# Supplementary Note: Sequential Side-Chain Replacements in a Nanobody Facing a Receiver-Domain Protein

The binder covers a patch of the target built from strand residues (Ser2, Leu3, Tyr4, His39, Ile41, Asp69) and loop residues (Ile14, Phe15, Thr16, Asp17, Arg93, Glu94, Phe95, Tyr96). The patch has a greasy, aromatic middle, with Asp17, Asp69, Arg93 and Glu94 adding charge around it. The target is a cyclic-phosphate processing Receiver domain-containing protein from unclassified Sarcina, and the sequence shown may be one domain of it.

All structures and binding outcomes described here are computed, not measured in a laboratory.

Target sequence: MSLYIYIDDTRKPIFTDCIWAKDYEGAITAVENNAKDNHLIIDFDHDLGTEKTGYDLAKWLVANQYTGDFRVHSMYPVGHKNISDLLKQYGWREFY

The binder is a nanobody, numbered sequentially along the chain shown rather than by an antibody scheme.

Starting binder sequence: EVQLVESGGGLVQAGGSLRLSCVASGITLENSINAWYRQPPGNERDWVATILREYTFYADSVKGRFTVSRDNAKNTLYLQMNSLEPEDTATYYCWDNYEDIWGQGTLVTVSS

Here is the predicted structure of the unmutated complex.
């Protein structure tokens, strides 16, 4: 099965058949609870309203050898580029 | 010119089927999030189904009855609607996330 994890501290997901994670810890929990049984599809934001960012999450995913598909909906171009470049280097596929 | 054009709507009896099409021009649908939404008469636009690559997602009200698909060679999004109910009556719109554009809509009327 596949699972869409939408990560944003304030803005609603674009559809409801997903997990809405509102911060770094929520995203980690969603991944840990579901990645064994599901292909991961992660929709990142950079600014999560805390010290940890979407880039910190991307680093954590790579460090723990997760893979999947991703997009970045952040309006911050540097944050978008950092997440995208890292994940692509480690086998993730970007969609838009 | 970038546009999405829906077709295939019409009048159908409850329990029947329809297949909607959405042809894209000026953009490529592959690797984008595409979706169907619907607007019942006098109501807000509601999400129906989403496709990205091979992955599909559905509103609870249509799961098991509707199937979204995409033919990348034809740059066309489809919605197969089976076991139609009067509550499915709405104008159906396709949407492309990357360009944030909508089609003009196609009306589906399901009679009881």
């Amino acid at each position: 099965m596949s699972l869409y994890i939408y990560i944003d501290d304030t803005r609603k997901p674009i559809f409801t058949d997903c997990i809405w994670a509102k911060d770094y810890e929520g995203a980690i929990t969603a991944v840990e609870n579901n990645a064994k049984d599901n292909h991961l599809i992660i929709d990142f934001d950079h600014d999560l309203g805390t010290e940890k960012t979407g880039y910190d999450l991307a680093k954590w995913l790579v460090a723990n050898q997760y893979t999947g598909d991703f997009r970045v909906h952040s309006m911050y171009p540097v944050g978008h580029k950092n997440i995208s470049d890292l994940l692509k280097q480690y086998g993730w596929r970007e969609f838009y | 010119e970038v546009q999405l054009v829906e077709s295939g709507g019409g009048l159908v009896q409850a329990g029947g089927s329809l297949r909607l099409s959405c042809v894209a021009s000026g953009i490529t649908l592959e690797n984008s999030i595409n979706a169907w939404y619907r607007q019942p008469p006098g109501n807000e636009r509601d999400w129906v189904a989403t496709i990205l690559r091979e992955y599909t997602f559905y509103a609870d009200s249509v799961k098991g009855r509707f199937t979204v698909s995409r033919d990348n060679a034809k740059n066309t999004l489809y919605l197969q609607m089976n076991s139609l109910e009067p509550e499915d009556t709405a104008t159906y719109y396709c949407w492309d996330n990357y360009e944030d554009i909508w089609g003009q809509g196609t009306l589906v009327t399901v009679s009881s």

In the starting model, binder residues Leu52, Tyr55 and Phe57 in CDR2 pack against the target's strands and nearby loops. Binder Arg53 and Glu54 form salt bridges with target Asp69 and Arg93, respectively. CDR1 runs along target Tyr96 through backbone hydrogen bonds, while CDR3 places Trp95 on target Ile14 and Tyr98 on target Tyr96. Each candidate below is compared with the running best, which at first is this starting design.

## 1. L52R

The first candidate replaces Leu52, in CDR2, with arginine, and its predicted affinity decreases sharply. Leu52 packs on target Tyr4, Ile41 and Phe95, a nonpolar setting. The model gives no reliable placement for Arg52, so its new contacts cannot be read. A likely reason for the loss is that a charged side chain suits these greasy neighbors poorly. The starting design remains the running best.

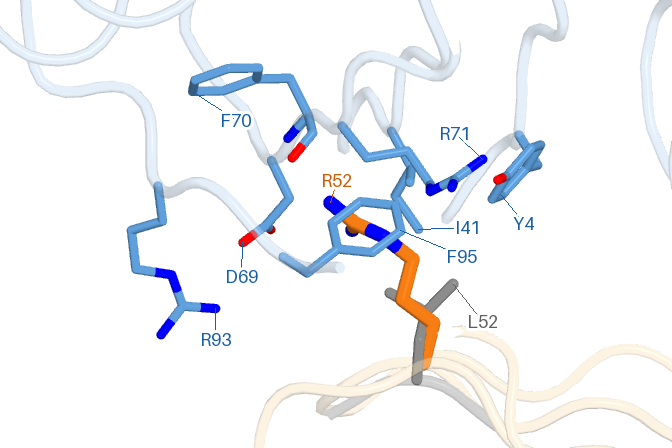
Close-up of L52R, with the variant laid onto the earlier design's pose: old side chain gray, new one orange, and target residues, including Tyr4, Ile41 and Phe95, blue. Here and below, any dashes link polar atoms that lie close in one sampled model; the description keeps to bonds found in a majority of the models.

## 2. Y98G

Here Tyr98, in CDR3, becomes glycine, and predicted binding is about unchanged. Tyr98 packs on target Tyr96, whereas Gly98, with no side chain beyond a hydrogen, keeps no lasting contact with the target. The inference is that this ring-to-ring contact adds little to the predicted affinity. The replacement is not carried forward.

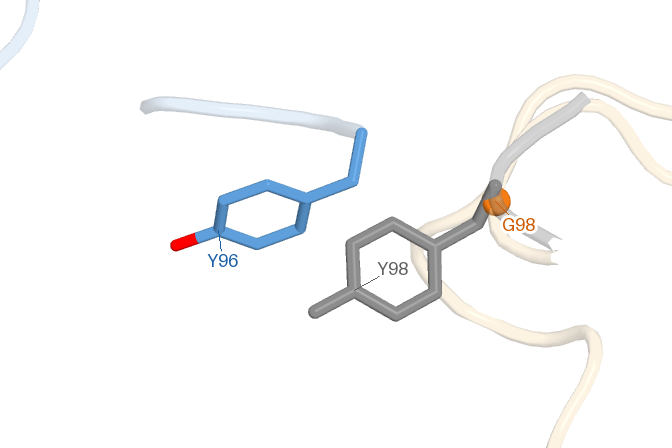
Close-up of Y98G beside target Tyr96.

## 3. N97S

Asn97, also in CDR3, is replaced by serine, and the candidate is predicted to bind better. Asn97 only grazes target Ile14, Arg71 and Tyr96. Ser97 instead makes a side-chain hydrogen bond to the backbone of target Tyr96, and binder Asn31 now packs on Tyr96 too. The small hydroxyl side chain probably suits this spot because it can form that bond. N97S is carried forward, giving a new running best.

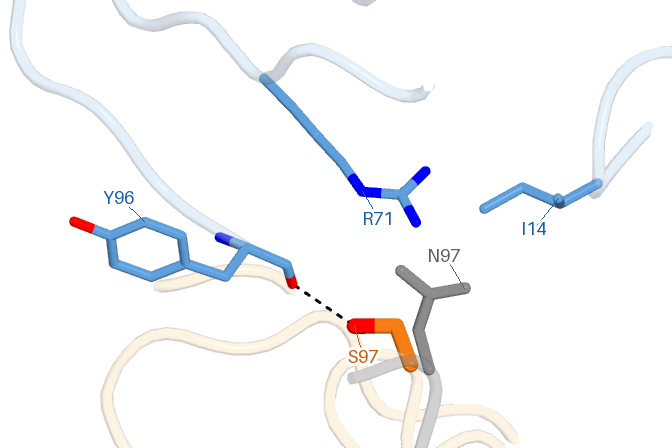
Close-up of N97S with target Ile14, Arg71 and Tyr96.

## 4. Y98P

With Tyr98 replaced by proline, predicted affinity stays about the same. Pro98 still packs on target Tyr96, as the tyrosine does. Elsewhere, the Ser97 hydrogen bond to the Tyr96 backbone and the Asn31 packing both disappear from the model. The contacts do not explain why these losses leave the prediction level, and they caution against crediting any single bond too heavily. The running best keeps Tyr98.

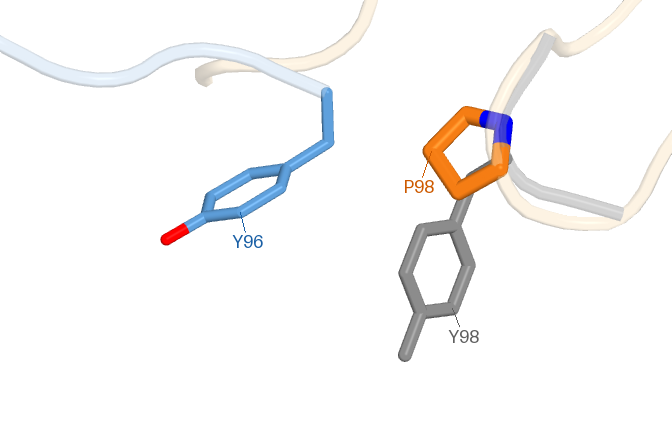
Close-up of Y98P beside target Tyr96.

## 5. F57V

Phe57, in CDR2, gives way to valine, a replacement predicted to be harmful. The phenylalanine packs on target Tyr4, Phe15 and Asp17; Val57 retains Phe15 and Asp17 but loses Tyr4. Other contacts go as well: Ile33 packing on target Ile14, the Tyr37 hydrogen bond to the Ile14 backbone, and the Tyr55 hydrogen bond to target Asp69. Valine's smaller, non-aromatic side chain probably fills this site less well. Phe57 stays.

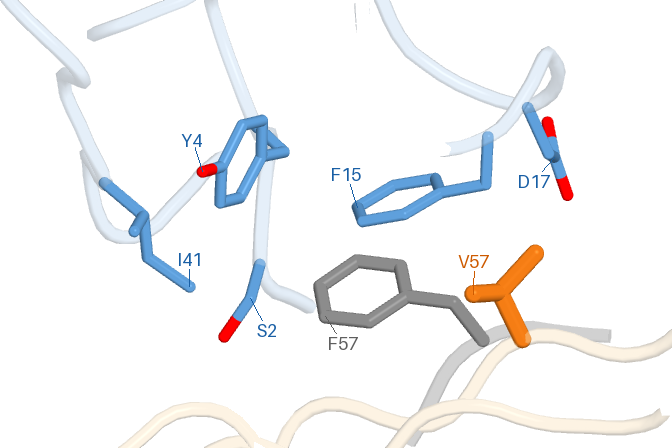
Close-up of F57V with target Ser2, Tyr4, Phe15, Asp17 and Ile41.

## 6. Y58H

Replacing Tyr58, near the end of CDR2, with histidine is predicted to be harmless, neither helping nor hurting noticeably. Both side chains make only marginal contact with target Asp17. With so little touching the target before or after, a small effect is unsurprising. The running best is unchanged.

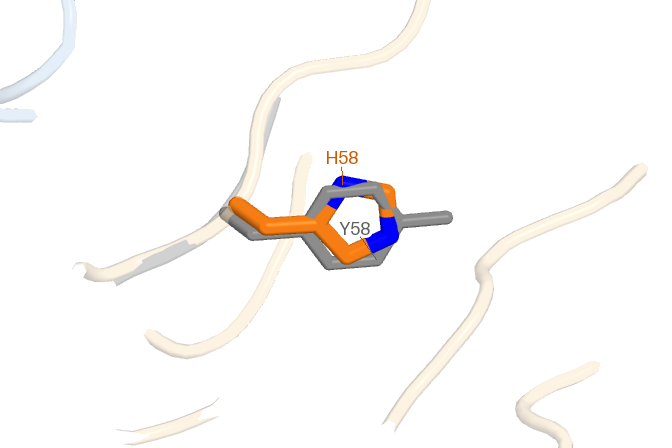
Close-up of Y58H; no target residue is close enough to be drawn.

## 7. S97I

This candidate swaps Ser97 for isoleucine, and predicted affinity decreases. Ser97 hydrogen-bonds to the backbone of target Tyr96; Ile97 merely skims Ile14, Arg71 and Tyr96. Binder Ile33 also loses its packing on target Arg71. Isoleucine's hydrocarbon side chain cannot form a hydrogen bond, which plausibly accounts for part of the loss. Serine is retained.

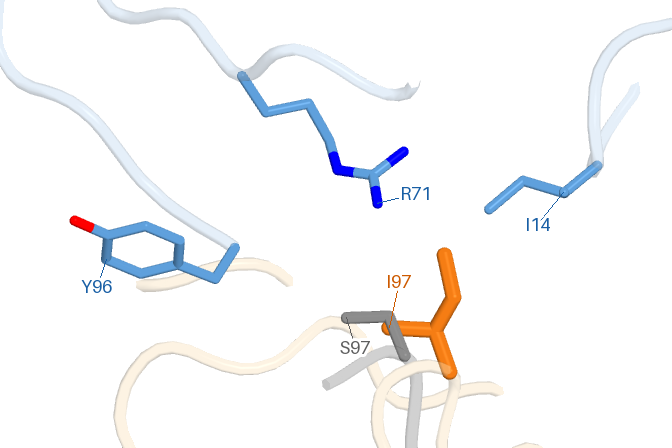
Close-up of S97I with target Ile14, Arg71 and Tyr96.

## 8. Y58R

Tyr58 is now replaced by arginine, with predicted binding again about level. Although arginine's charge is opposite to that of target Asp17, Arg58 makes only slight contact with it and no salt bridge appears. Binder Ile33 gains packing on target Tyr4, without a visible benefit in the prediction. The side chain at this position seems too peripheral to matter much. Tyr58 remains.

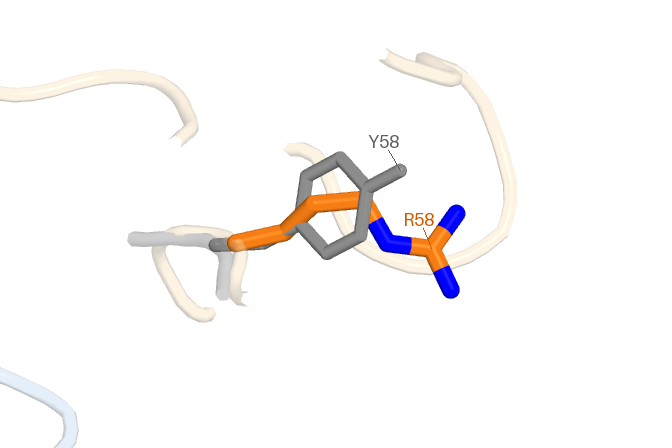
Close-up of Y58R; no target residue is close enough to be drawn.

## 9. I33L/R53F

Two replacements arrive together, Ile33 to leucine in CDR1 and Arg53 to phenylalanine in CDR2, and the pair is predicted to bind better. Ile33 packs on target Ile14, Arg71 and Phe95 and shares a backbone hydrogen bond with Tyr96; Leu33 packs on Tyr4 and Phe95 without that bond. Arg53 has a salt bridge with target Asp69 and a hydrogen bond to the Glu94 backbone, but lies close to the like-charged Arg93. Phe53 trades these for packing on Asp69, Arg93 and Phe95, while the Tyr55 hydrogen bond to Asp69 is lost. Relief from the like charge and added aromatic packing may help, but the two effects cannot be separated. Both replacements join N97S in the new running best.

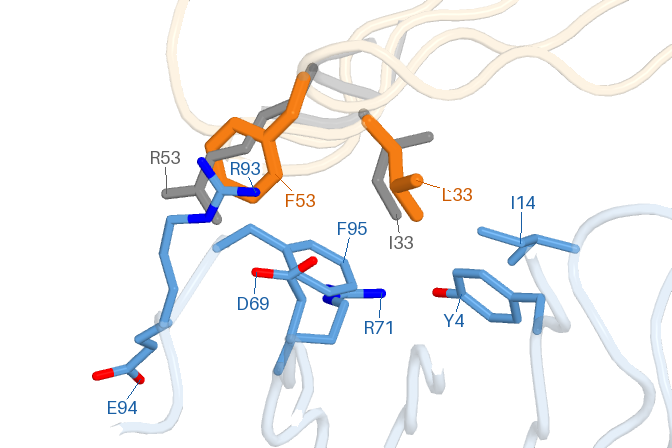
Close-up of I33L/R53F with target residues including Tyr4, Asp69, Arg93 and Phe95.

## 10. F57T

Threonine takes the place of Phe57, and the predicted loss is large. In the running best, Phe57 packs on target Tyr4, Phe15, Asp17 and Ile41; Thr57 holds no stable contact with the target. The Tyr37 hydrogen bond to the Ile14 backbone vanishes too. A small, partly polar side chain probably cannot replace the broad ring among these neighbors. The running best keeps phenylalanine.

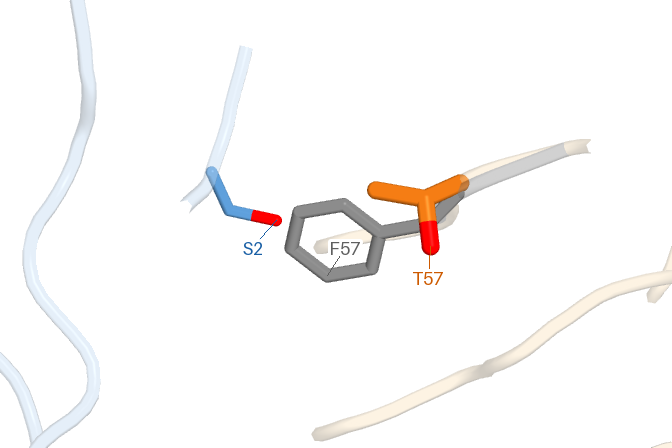
Close-up of F57T, with the old binder laid onto the new pose, and target Ser2.

## 11. Y55H

In this candidate Tyr55, in CDR2, becomes histidine, and predicted affinity is essentially unchanged. Tyr55 packs on target Ser2, His39 and Ile41 and hydrogen-bonds to His39. His55 keeps that packing and hydrogen-bonds to Ser2, His39 and Asp69, while binder Phe57 gains packing on Ser2. Histidine is also aromatic and polar, which may be why it substitutes evenly, though the extra bonds bring no predicted gain. Tyr55 is kept.

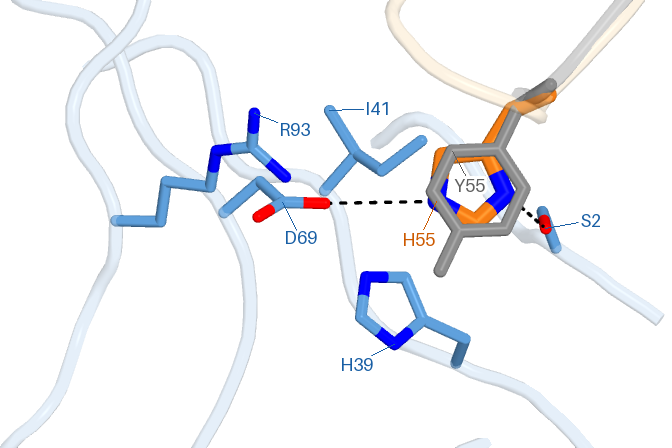
Close-up of Y55H with target Ser2, His39, Ile41, Asp69 and Arg93.

## 12. L33F

Leu33, in CDR1, is replaced by phenylalanine, and the candidate is predicted to bind far worse. On paper its contacts grow: Leu33 packs on target Tyr4 and Phe95, and Phe33 adds Ile14 and Phe15. Binder Thr50, however, loses its packing on Phe15. The contact list alone does not explain so large a drop; the larger ring may simply crowd its surroundings. Leucine stays in place.

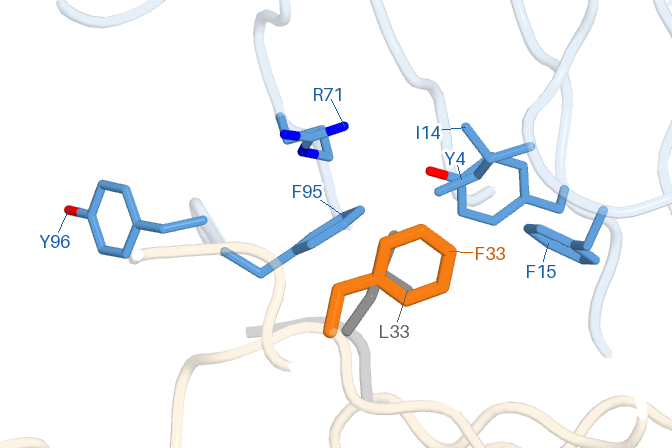
Close-up of L33F with target residues including Tyr4, Ile14, Phe15 and Phe95.

## 13. Y55Q

Glutamine at position 55, in place of tyrosine, is predicted to diminish binding. Gln55 still packs on target Ser2 and Ile41 and hydrogen-bonds to His39, adding a hydrogen bond to Asp69, but it no longer packs on His39. Trading an aromatic ring for a polar, non-aromatic chain may cost more than the added bond returns. The running best does not change.

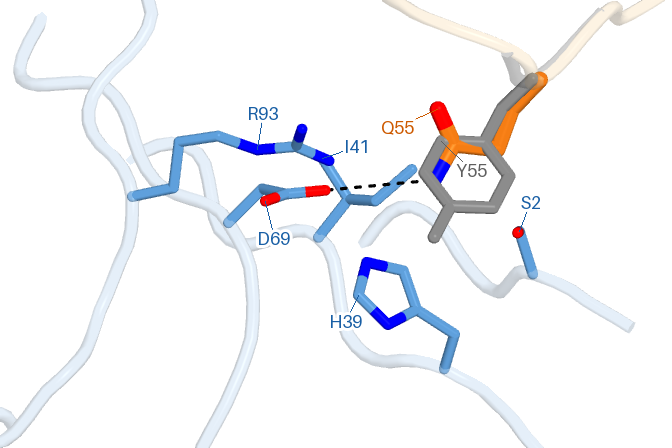
Close-up of Y55Q with target Ser2, His39, Ile41, Asp69 and Arg93.

## 14. S32R/S97E

This double candidate changes Ser32, in CDR1, to arginine and Ser97, in CDR3, to glutamate; predicted affinity falls steeply. Ser32 barely meets target Tyr96, while Arg32 packs on it. Glu97 gives up serine's hydrogen bond to the Tyr96 backbone, yet packs on Ile14 and forms a salt bridge with Arg71. Leu33 also gains a backbone hydrogen bond with Tyr96. These mostly added contacts do not account for the loss, and neither replacement can be blamed separately. Both are dropped.

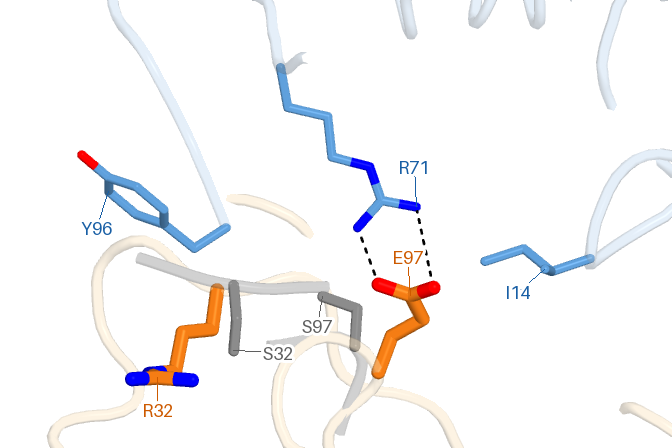
Close-up of S32R/S97E with target Ile14, Arg71 and Tyr96.

## 15. Y55I

Tyr55 is replaced by isoleucine, and the prediction barely moves. Ile55 keeps the packing on target Ser2 and Ile41 but loses both the packing and the hydrogen bond at His39. Its nonpolar bulk may compensate for the missing ring and hydroxyl. With no predicted gain, tyrosine remains in the running best.

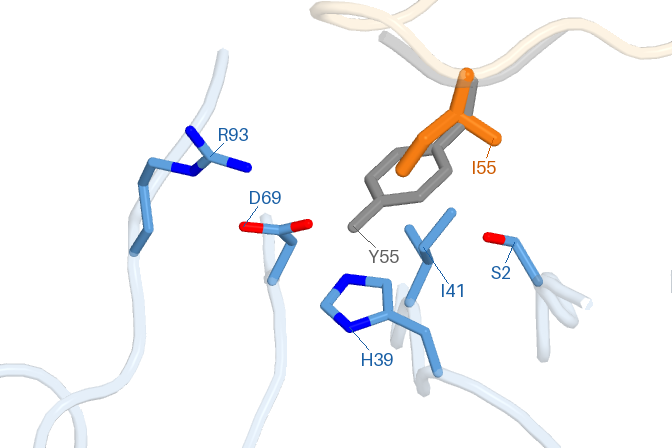
Close-up of Y55I with target Ser2, His39, Ile41, Asp69 and Arg93.

## 16. Y98R

Arginine replaces Tyr98 at the CDR3 position facing target Tyr96, and predicted binding holds about steady. Both side chains pack on Tyr96. The added positive charge finds no salt bridge, and the similar contact fits the similar prediction. Tyr98 is retained.

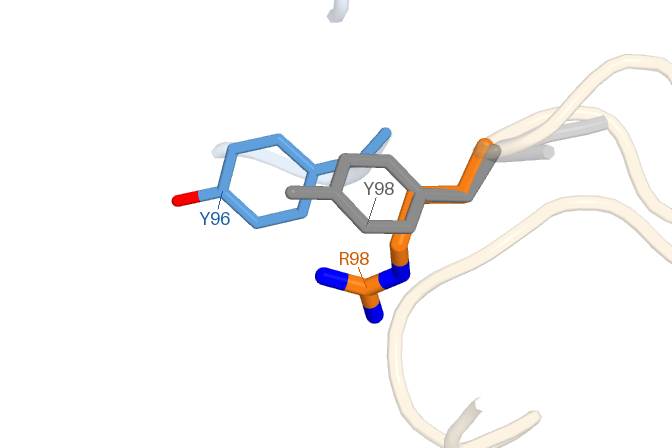
Close-up of Y98R beside target Tyr96.

## 17. L52V

Leu52, in CDR2, is shortened to valine, and predicted affinity increases. Leu52 packs on target Ile41 and Phe95 in the running best; Val52 keeps only Phe95. Around it, though, Leu33 gains packing on Ile14, Phe53 on Glu94, and Phe57 on Ser2. The smaller nonpolar side chain may leave its neighbors room to settle closer to the target. L52V is carried forward, joining I33L, R53F and N97S.

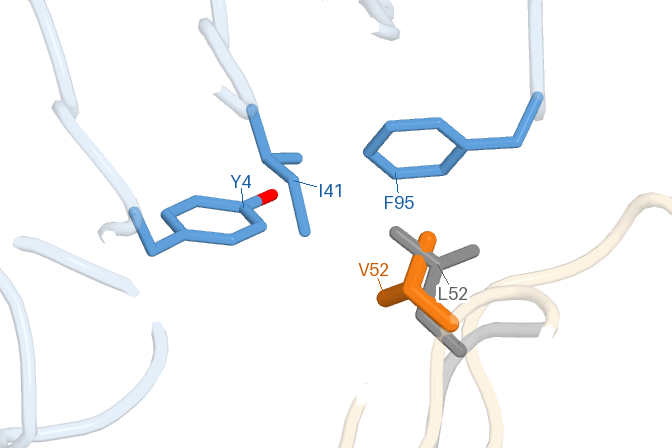
Close-up of L52V with target Tyr4, Ile41 and Phe95.

## 18. F57L

Phe57 is replaced by leucine, and the candidate is predicted to bind worse. Leu57 packs on target Ser2, Tyr4 and Phe15 but loses Asp17 and Ile41. Around Asp17, the Tyr58 backbone hydrogen bond and the Lys63 salt bridge both disappear, and binder Asp60 comes near with a like charge. Tyr55 also stops packing on Ile41. Leucine is greasy but lacks the aromatic ring, which probably covers this area better. Phe57 is kept.

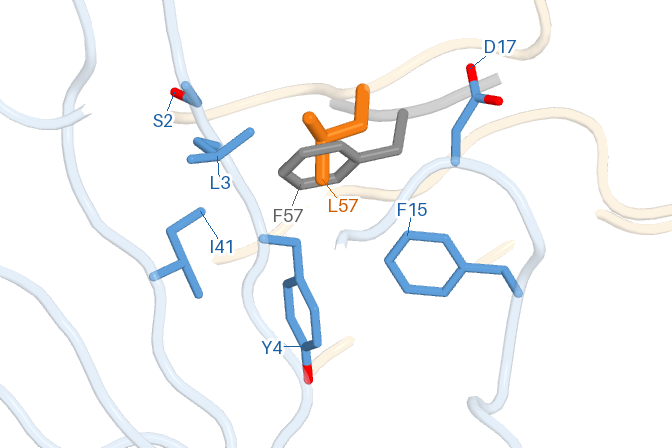
Close-up of F57L with target residues including Ser2, Tyr4, Phe15, Asp17 and Ile41.

## Overall best design

The overall best design is the one reached with L52V. It carries I33L, L52V, R53F and N97S, and is predicted to bind far better than the starting design.

Final binder sequence: EVQLVESGGGLVQAGGSLRLSCVASGITLENSLNAWYRQPPGNERDWVATIVFEYTFYADSVKGRFTVSRDNAKNTLYLQMNSLEPEDTATYYCWDSYEDIWGQGTLVTVSS

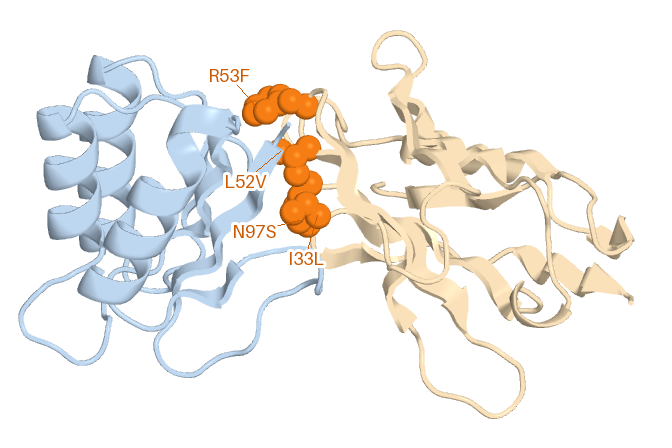
The whole final complex, with the target pale blue, the binder pale orange, and side chains that differ from the start shown as orange spheres.

## What this target wants from a binder

The predictions favor a nonpolar CDR2 core against the target's greasy middle. Position 57 is the clearest case: phenylalanine, reaching from Tyr4 and Phe15 toward Asp17 and Ile41, is preferred over valine, leucine and, by a wide margin, threonine. Position 52 favors a compact nonpolar side chain, valine over leucine, and arginine there is best avoided.

Position 33 accepts leucine, but phenylalanine is strongly disfavored. Phenylalanine at position 53, beside target Arg93 and Phe95, is a promising choice, although it was tried only together with I33L, so its own share is unknown.

At position 97, serine is favored over asparagine and isoleucine, probably through its hydrogen bond to the Tyr96 backbone. That explanation stays tentative, since the bond vanishes in Y98P without a predicted loss. Glutamate there appears only in a poor pair with S32R.

Position 55 tolerates tyrosine, histidine or isoleucine, but glutamine is predicted to weaken binding. Side chains at positions 58 and 98 have little predicted influence, leaving them freer to vary for other reasons. Other contacts, such as Trp47 on Phe15, Glu54 with Arg93 and Trp95 on Ile14, persist in the final model, but their side chains were never varied, so their importance remains untested. Across the series, a longer contact list does not by itself signal a better prediction; fit and the character of the side chain appear to matter as well.